The target is the C-terminal domain-containing protein of translation elongation factor IF5A, from Rachicladosporium: MADEAQPVDRKRELQLSTLKDDGTLVLLNPDGSTYDDLKLPDNDTGKRIKKLYDLGHIFNVVVQTDDNGKDEVVDVVGTS

The starting binder is a nanobody: QVQLVESGGGLVQAGDSLRLSCAASGRTYSSYSDGWFRQALGKEREFVAVINSNDGSTYYTDSVKGRFTISRDNAKNTVYLQMNSLKPEDTAVYYCARANYLLLEDGEDEILYNYWGQGTQVTVSS

The predicted pose of the binder on its target:
Amino acid sequence: MADEAQPVDRKRELQLSTLKDDGTLVLLNPDGSTYDDLKLPDNDTGKRIKKLYDLGHIFNVVVQTDDNGKDEVVDVVGTS
Amino acid sequence: QVQLVESGGGLVQAGDSLRLSCAASGRTYSSYSDGWFRQALGKEREFVAVINSNDGSTYYTDSVKGRFTISRDNAKNTVYLQMNSLKPEDTAVYYCARANYLLLEDGEDEILYNYWGQGTQVTVSS
Repeated sequence: MADEAQPVDRKRELQLSTLKDDGTLVLLNPDGSTYDDLKLPDNDTGKRIKKLYDLGHIFNVVVQTDDNGKDEVVDVVGTS
Repeated sequence: QVQLVESGGGLVQAGDSLRLSCAASGRTYSSYSDGWFRQALGKEREFVAVINSNDGSTYYTDSVKGRFTISRDNAKNTVYLQMNSLKPEDTAVYYCARANYLLLEDGEDEILYNYWGQGTQVTVSS
């Protein structure tokens, strides 16, 4: 009995436009609008994002929405 | 999720060759890089080699240039490390790693790799 449906348990890949000095991630939605509610996480993923950004890579941040509707940064991946 | 499994390690004599394999399973992005790192007893893990998925470009740490070759078999989703002219100094646990983007010289920085294998031991006796 495997119920796969969970409310808002999904990931989306948003391109990082800018990492601000205060740690704010300025992400781009597919429609070109910005989403800047999230901060650089204090973990290995955050270190990876910072390193990729400083090196000048173009990449996507993987955002996952939890059961409470809260968004979290969970990974970083290259653009396709 | 990507899972990486190394194999091919063992005990060999100086001057011998060994070929390590790293089989990848799970989601594969269109751009990725596979690398090899190694960790000798009592030392920090160090970069060995990286190959990217774009054009198969490679980059090696200086101490293995000319002796080690990294390569990839896309049909098997497997990366290899051919190690020739092995020296006792090559004794280490060897790890494969994957980054979900293209790396080359920046592949030396292990923080950039999203996924890691469990490691396989290579021991080179004199």

Residues are numbered sequentially along each chain, not by an antibody scheme. The site spans a target helix (Asp44 to Leu55), the nearby His57, and strands carrying Glu13 and Asp75 to Val77. The binder approaches with its CDR1 and CDR3 loops. All structures and effects here come from a prediction model, and real binding may differ. Each mutant is built on the template, the best design so far, and compared with it.

What happens when CDR3 leucine 112 goes to aspartate and asparagine 114 to tyrosine?

Result: The mutant is predicted to bind far more weakly, and it cannot be placed reliably. In the template, Leu112 rests against target Lys51 and Leu52, while Asn114 hydrogen-bonds to target Asp75 and the Val76 backbone. Burying a charge or disrupting those bonds could each be costly.

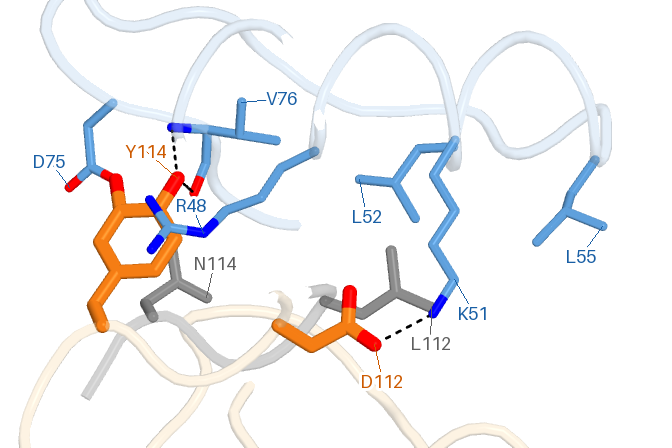
Leucine 112 to aspartate and asparagine 114 to tyrosine near target Lys51, Leu52 and Asp75, with old side chains gray, new ones orange and target residues blue. Dashes in these pictures mark polar contacts in a single prediction; only those that persist from model to model count as bonds in the text.

What about tyrosine 29 to aspartate in CDR1, with tyrosine 113 to histidine in CDR3?

Result: Predicted binding is much weaker, with no dependable pose. Tyr29 lies against target Val77, and Tyr113 only grazes target Arg48. Aspartate may be repelled by the target's Glu13, though either substitution could be responsible.

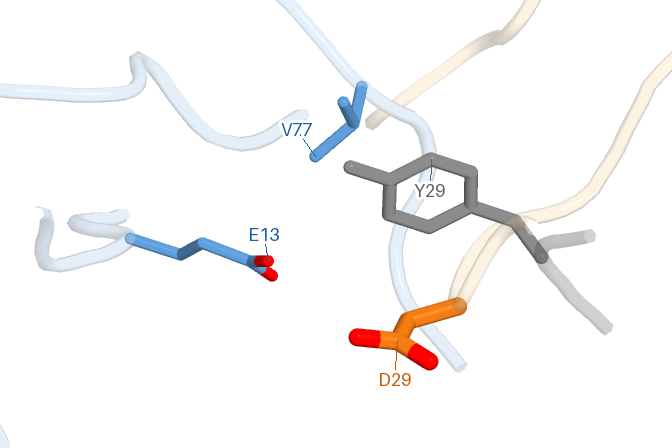
Tyrosine 29 to aspartate, laid onto the template's pose near target Glu13 and Val77.

Suppose CDR3 aspartate 106 goes to leucine, and asparagine 114 to tyrosine?

Result: This mutant is also predicted to bind far more weakly, and its position is uncertain. Leucine cannot make Asp106's hydrogen bond to target His57, but suspicion also falls on Tyr114, which has now appeared in two weakened mutants.

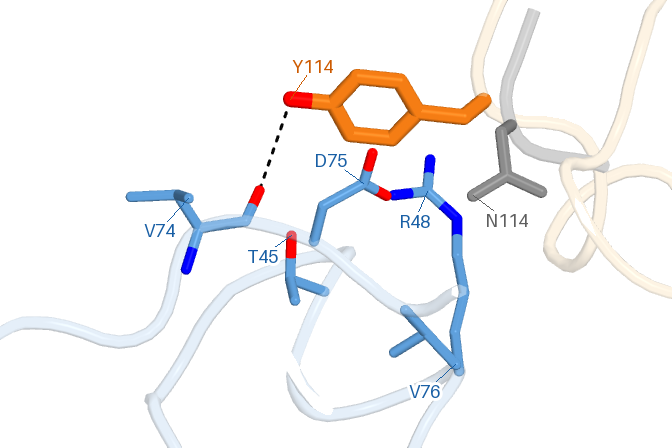
Asparagine 114 to tyrosine near target Arg48, Asp75 and Val76.

What does leucine 112 to valine do alone?

Result: Much weaker binding is predicted, without a trustworthy pose. Valine is still hydrophobic, but it is shorter and branches near the backbone, so it probably cannot fill leucine's place against target Lys51 and Leu52.

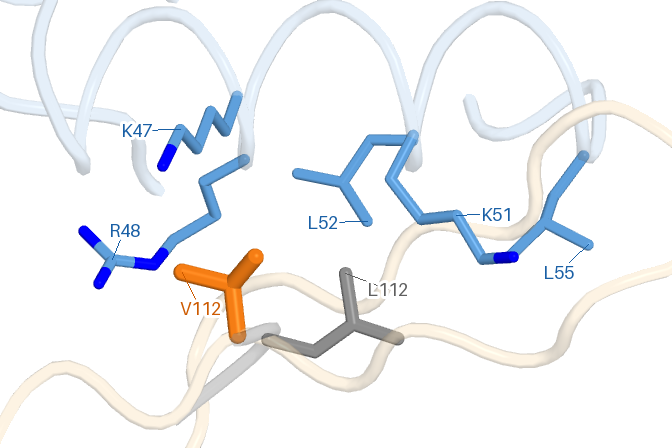
Leucine 112 to valine, laid onto the template's pose near target Lys51 and Leu52.

And CDR3 asparagine 100 to arginine?

Result: The mutant is predicted to bind more weakly, and its docking is unclear. Asn100 sits against target Val77 and makes a backbone-to-backbone hydrogen bond with Gly78. Such a close approach may leave little room for arginine.

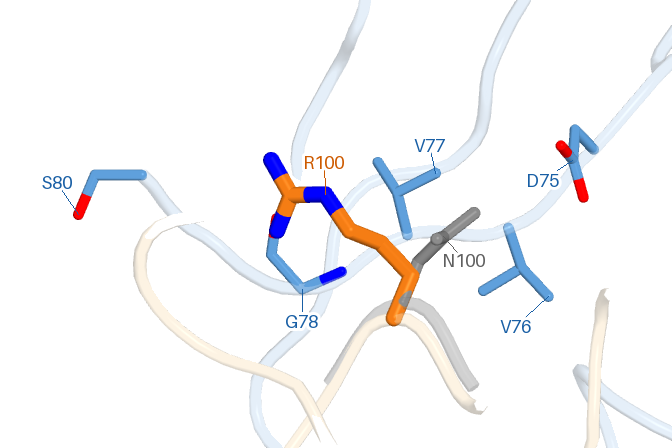
Asparagine 100 to arginine near target Val77 and Gly78.

How does tyrosine 29 to isoleucine fare?

Result: Predicted binding is about the same, so the template stays. Ile29 makes no lasting contact with the target, which suggests that tyrosine's packing on target Val77 contributes little.

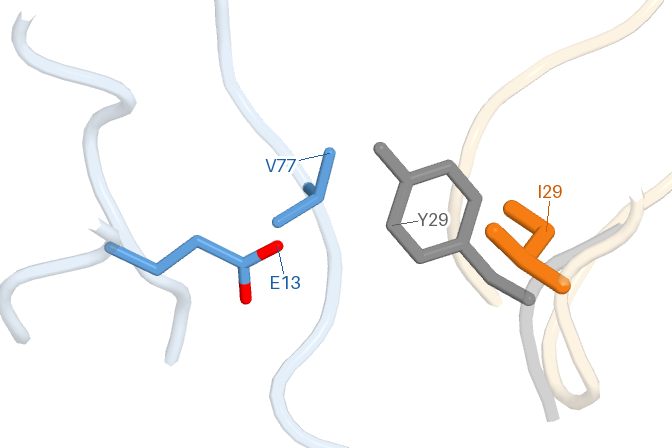
Tyrosine 29 to isoleucine near target Glu13 and Val77.

What follows from leucine 102 to histidine and tyrosine 113 to threonine, both in CDR3?

Result: The pair is predicted to bind far more weakly, with no settled placement. The original residues only brush target His57 and Arg48 respectively, so contacts do not explain the drop. They may instead support the loop's shape.

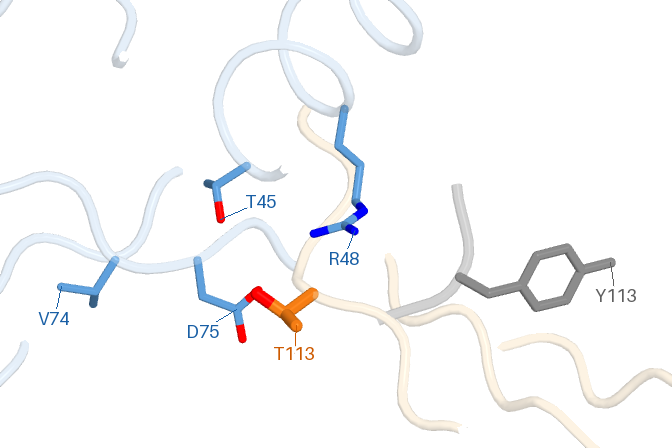
Tyrosine 113 to threonine, laid onto the template's pose near target Arg48 and Asp75.

What if CDR1 serine 31 goes to asparagine, and asparagine 114 to histidine?

Result: The mutant is predicted to bind far more tightly and becomes the template. Ser31 hardly reached target Thr79, whereas Asn31 hydrogen-bonds to its backbone. His114 preserves the bonds to target Asp75 and the Val76 backbone, although binder Ile111 loses its packing on target Lys51. Both new side chains suit an exposed polar edge, and the credit cannot be divided.

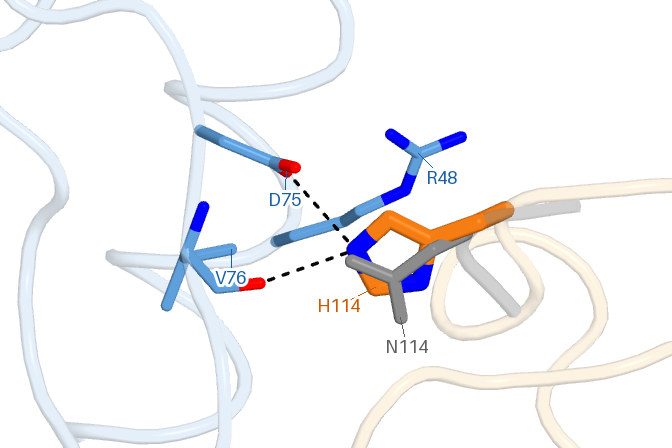
Asparagine 114 to histidine near target Arg48, Asp75 and Val76.

What comes of tyrosine 29 to arginine?

Result: Tighter binding is predicted, and the substitution is carried forward. Arg29 still lies against target Val77, but adds a salt bridge with Glu13 and hydrogen bonds to the Gly78 and Ser80 backbone. Its long stem and charged tip seem to reach partners that neither tyrosine nor isoleucine engages.

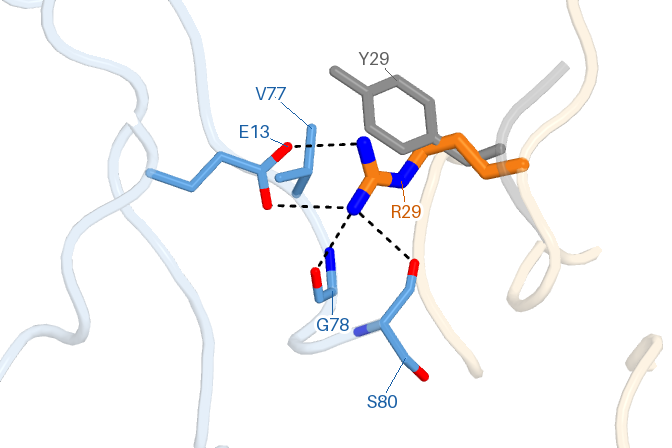
Tyrosine 29 to arginine near target Glu13, Val77, Gly78 and Ser80.

Now, what of arginine 29 to glycine with leucine 102 to lysine?

Result: The mutant is predicted to bind much more weakly. Gly29 gives up all of arginine's contacts, while Lys102 skims target His57 just as leucine did. Losing arginine is the visible cost, but lysine may contribute.

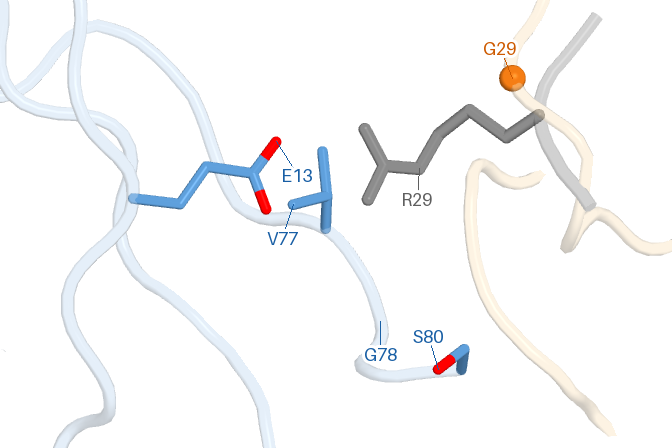
Arginine 29 to glycine near target Glu13, Val77, Gly78 and Ser80.

How about aspartate 106 to asparagine with histidine 114 to tyrosine?

Result: Predicted binding is far weaker. Asn106 keeps aspartate's contacts with target Leu55 and His57. Tyr114, however, trades the bonds to target Asp75 and Val76 for packing on Arg48, and binder Tyr113 loses a backbone hydrogen bond to that arginine. This points to position 114, where tyrosine may be too long to bond in place.

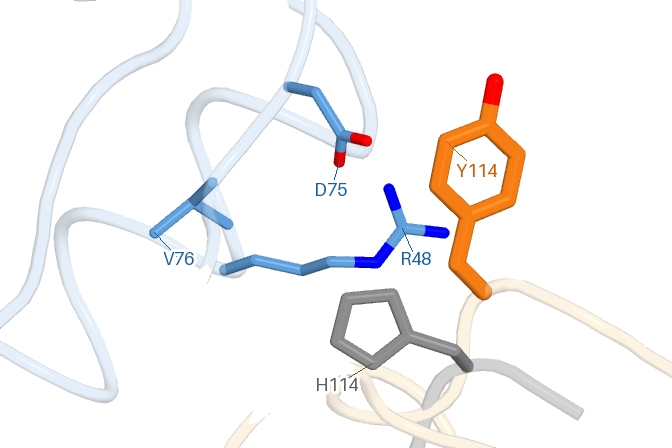
Histidine 114 to tyrosine near target Arg48, Asp75 and Val76.

What happens with asparagine 31 to lysine and CDR3 tyrosine 101 to leucine?

Result: This mutant is predicted to bind far more weakly. Asn31 hydrogen-bonds to target Ser80 in the current template, but Lys31 merely leans on it. Tyr101 spans target Leu52, Val76 and Val77, while leucine reaches only Leu52, probably leaving the patch underfilled. Elsewhere, binder Ile111 regains target Lys51 and binder Asp106 leaves target Leu55.

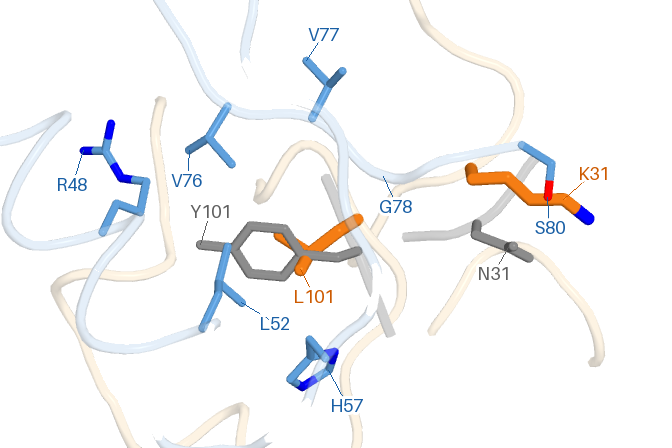
Tyrosine 101 to leucine and asparagine 31 to lysine near target Leu52, Val76, Val77 and Ser80.

Suppose arginine 29 goes to tyrosine and aspartate 106 to proline?

Result: Much weaker binding is predicted. Tyr29 keeps only the packing on target Val77, undoing the earlier gain. Pro106 touches target Leu55 without bonding to His57, and may constrain the loop. Binder Tyr113 loses its bond to target Arg48, and added packing on Arg48 and Lys51 evidently does not compensate.

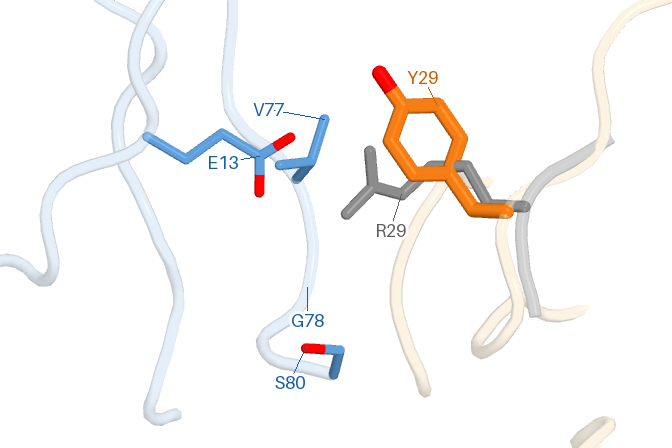
Arginine 29 to tyrosine near target Glu13, Val77, Gly78 and Ser80.

And CDR1 serine 30 to aspartate with tyrosine 101 to glycine?

Result: The mutant is predicted to bind far more weakly and has no reliable placement. Ser30 only grazes target Ser80, so the likelier cause is removing the ring that covers target Leu52, Val76 and Val77.

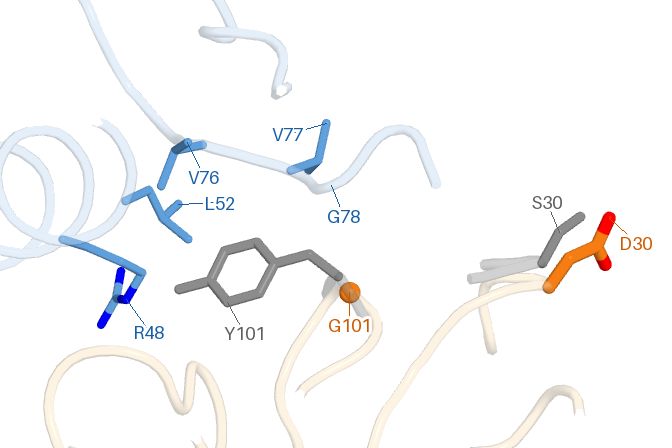
Tyrosine 101 to glycine and serine 30 to aspartate near target Leu52, Val76 and Val77.

What about CDR1 serine 33 to alanine with aspartate 106 to glycine?

Result: The pair is predicted to bind more tightly and becomes the template. Position 33 has no steady target contact before or after. Gly106 drops the bond to target His57 and scarcely meets Leu55, which binder Glu105 now lies against. Glycine may let the loop resettle, or alanine may help internally. Either way, the His57 bond looks dispensable.

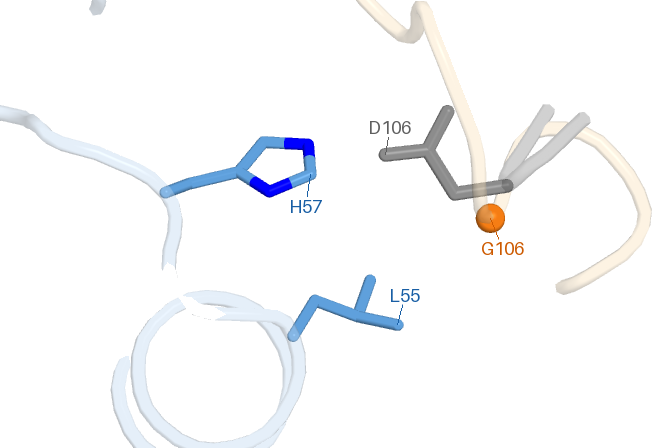
Aspartate 106 to glycine near target Leu55 and His57.

How do aspartate 109 to alanine and isoleucine 111 to threonine fare in CDR3?

Result: Predicted binding is much weaker. Ala109 touches target Lys51 but cannot form aspartate's salt bridge. Thr111 keeps the backbone bond to target Arg48 but loses isoleucine's packing on Asp44 and Lys47. Binder Leu112 also slips off Arg48 as His114 moves against it. Both substitutions plausibly loosen the hold on the helix.

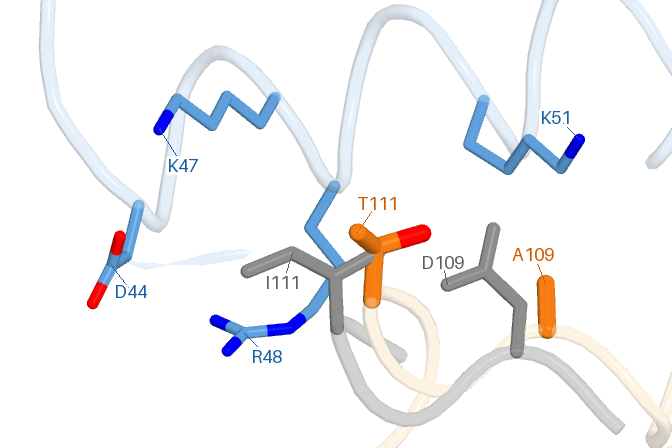
Aspartate 109 to alanine and isoleucine 111 to threonine near target Asp44, Lys47, Arg48 and Lys51.

What if leucine 102 goes to tyrosine and histidine 114 to methionine?

Result: The mutant is predicted to bind more weakly. Tyr102 stays on the fringe of target His57. Met114 lies against target Arg48 instead of bonding to Asp75 and Val76, and binder Tyr113 again loses its backbone bond. The resemblance to Tyr114 suggests that this position needs a compact hydrogen-bond donor.

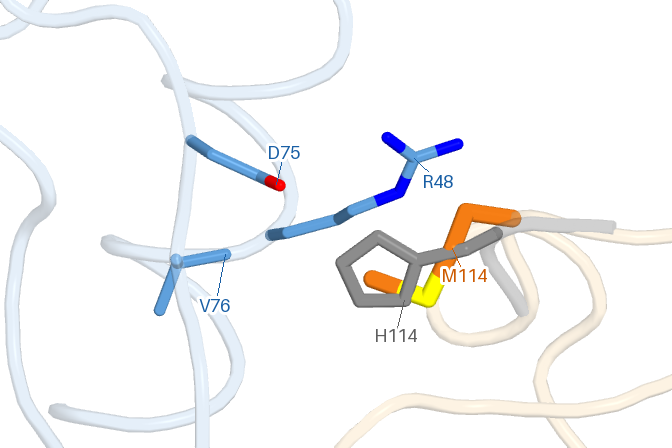
Histidine 114 to methionine near target Arg48, Asp75 and Val76.

The best design carries Arg29, Asn31, Ala33, Gly106 and His114. It has a confidently modelled interface and is predicted to bind far more tightly than the starting nanobody: QVQLVESGGGLVQAGDSLRLSCAASGRTRSNYADGWFRQALGKEREFVAVINSNDGSTYYTDSVKGRFTISRDNAKNTVYLQMNSLKPEDTAVYYCARANYLLLEGGEDEILYHYWGQGTQVTVSS

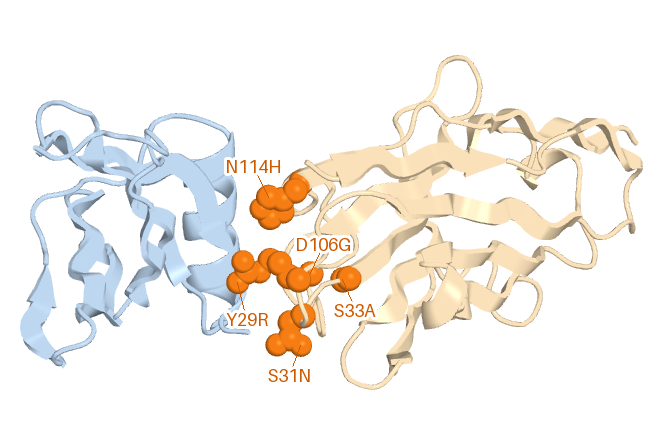
The whole final complex, with the target pale blue, the binder pale orange and side chains that differ from the start as orange spheres.

Along the target's strands, the predictions favor binder Arg29 reaching Glu13 and Gly78, a compact Asn100 against Val77, and histidine or asparagine at 114 bonding to Asp75 and Val76. Binder Tyr101 bridges the hydrophobic patch of Leu52, Val76 and Val77. On the target's helix, they favor binder Asp109 paired with Lys51, and full-sized hydrophobic side chains at 111 and 112, with Tyr113 retained and glycine acceptable at 106. They argue against shortening Leu112, enlarging Asn100 to arginine or removing Arg29. Smaller residues at 101, and tyrosine or methionine at 114, also look unfavorable, though these appear only in paired substitutions.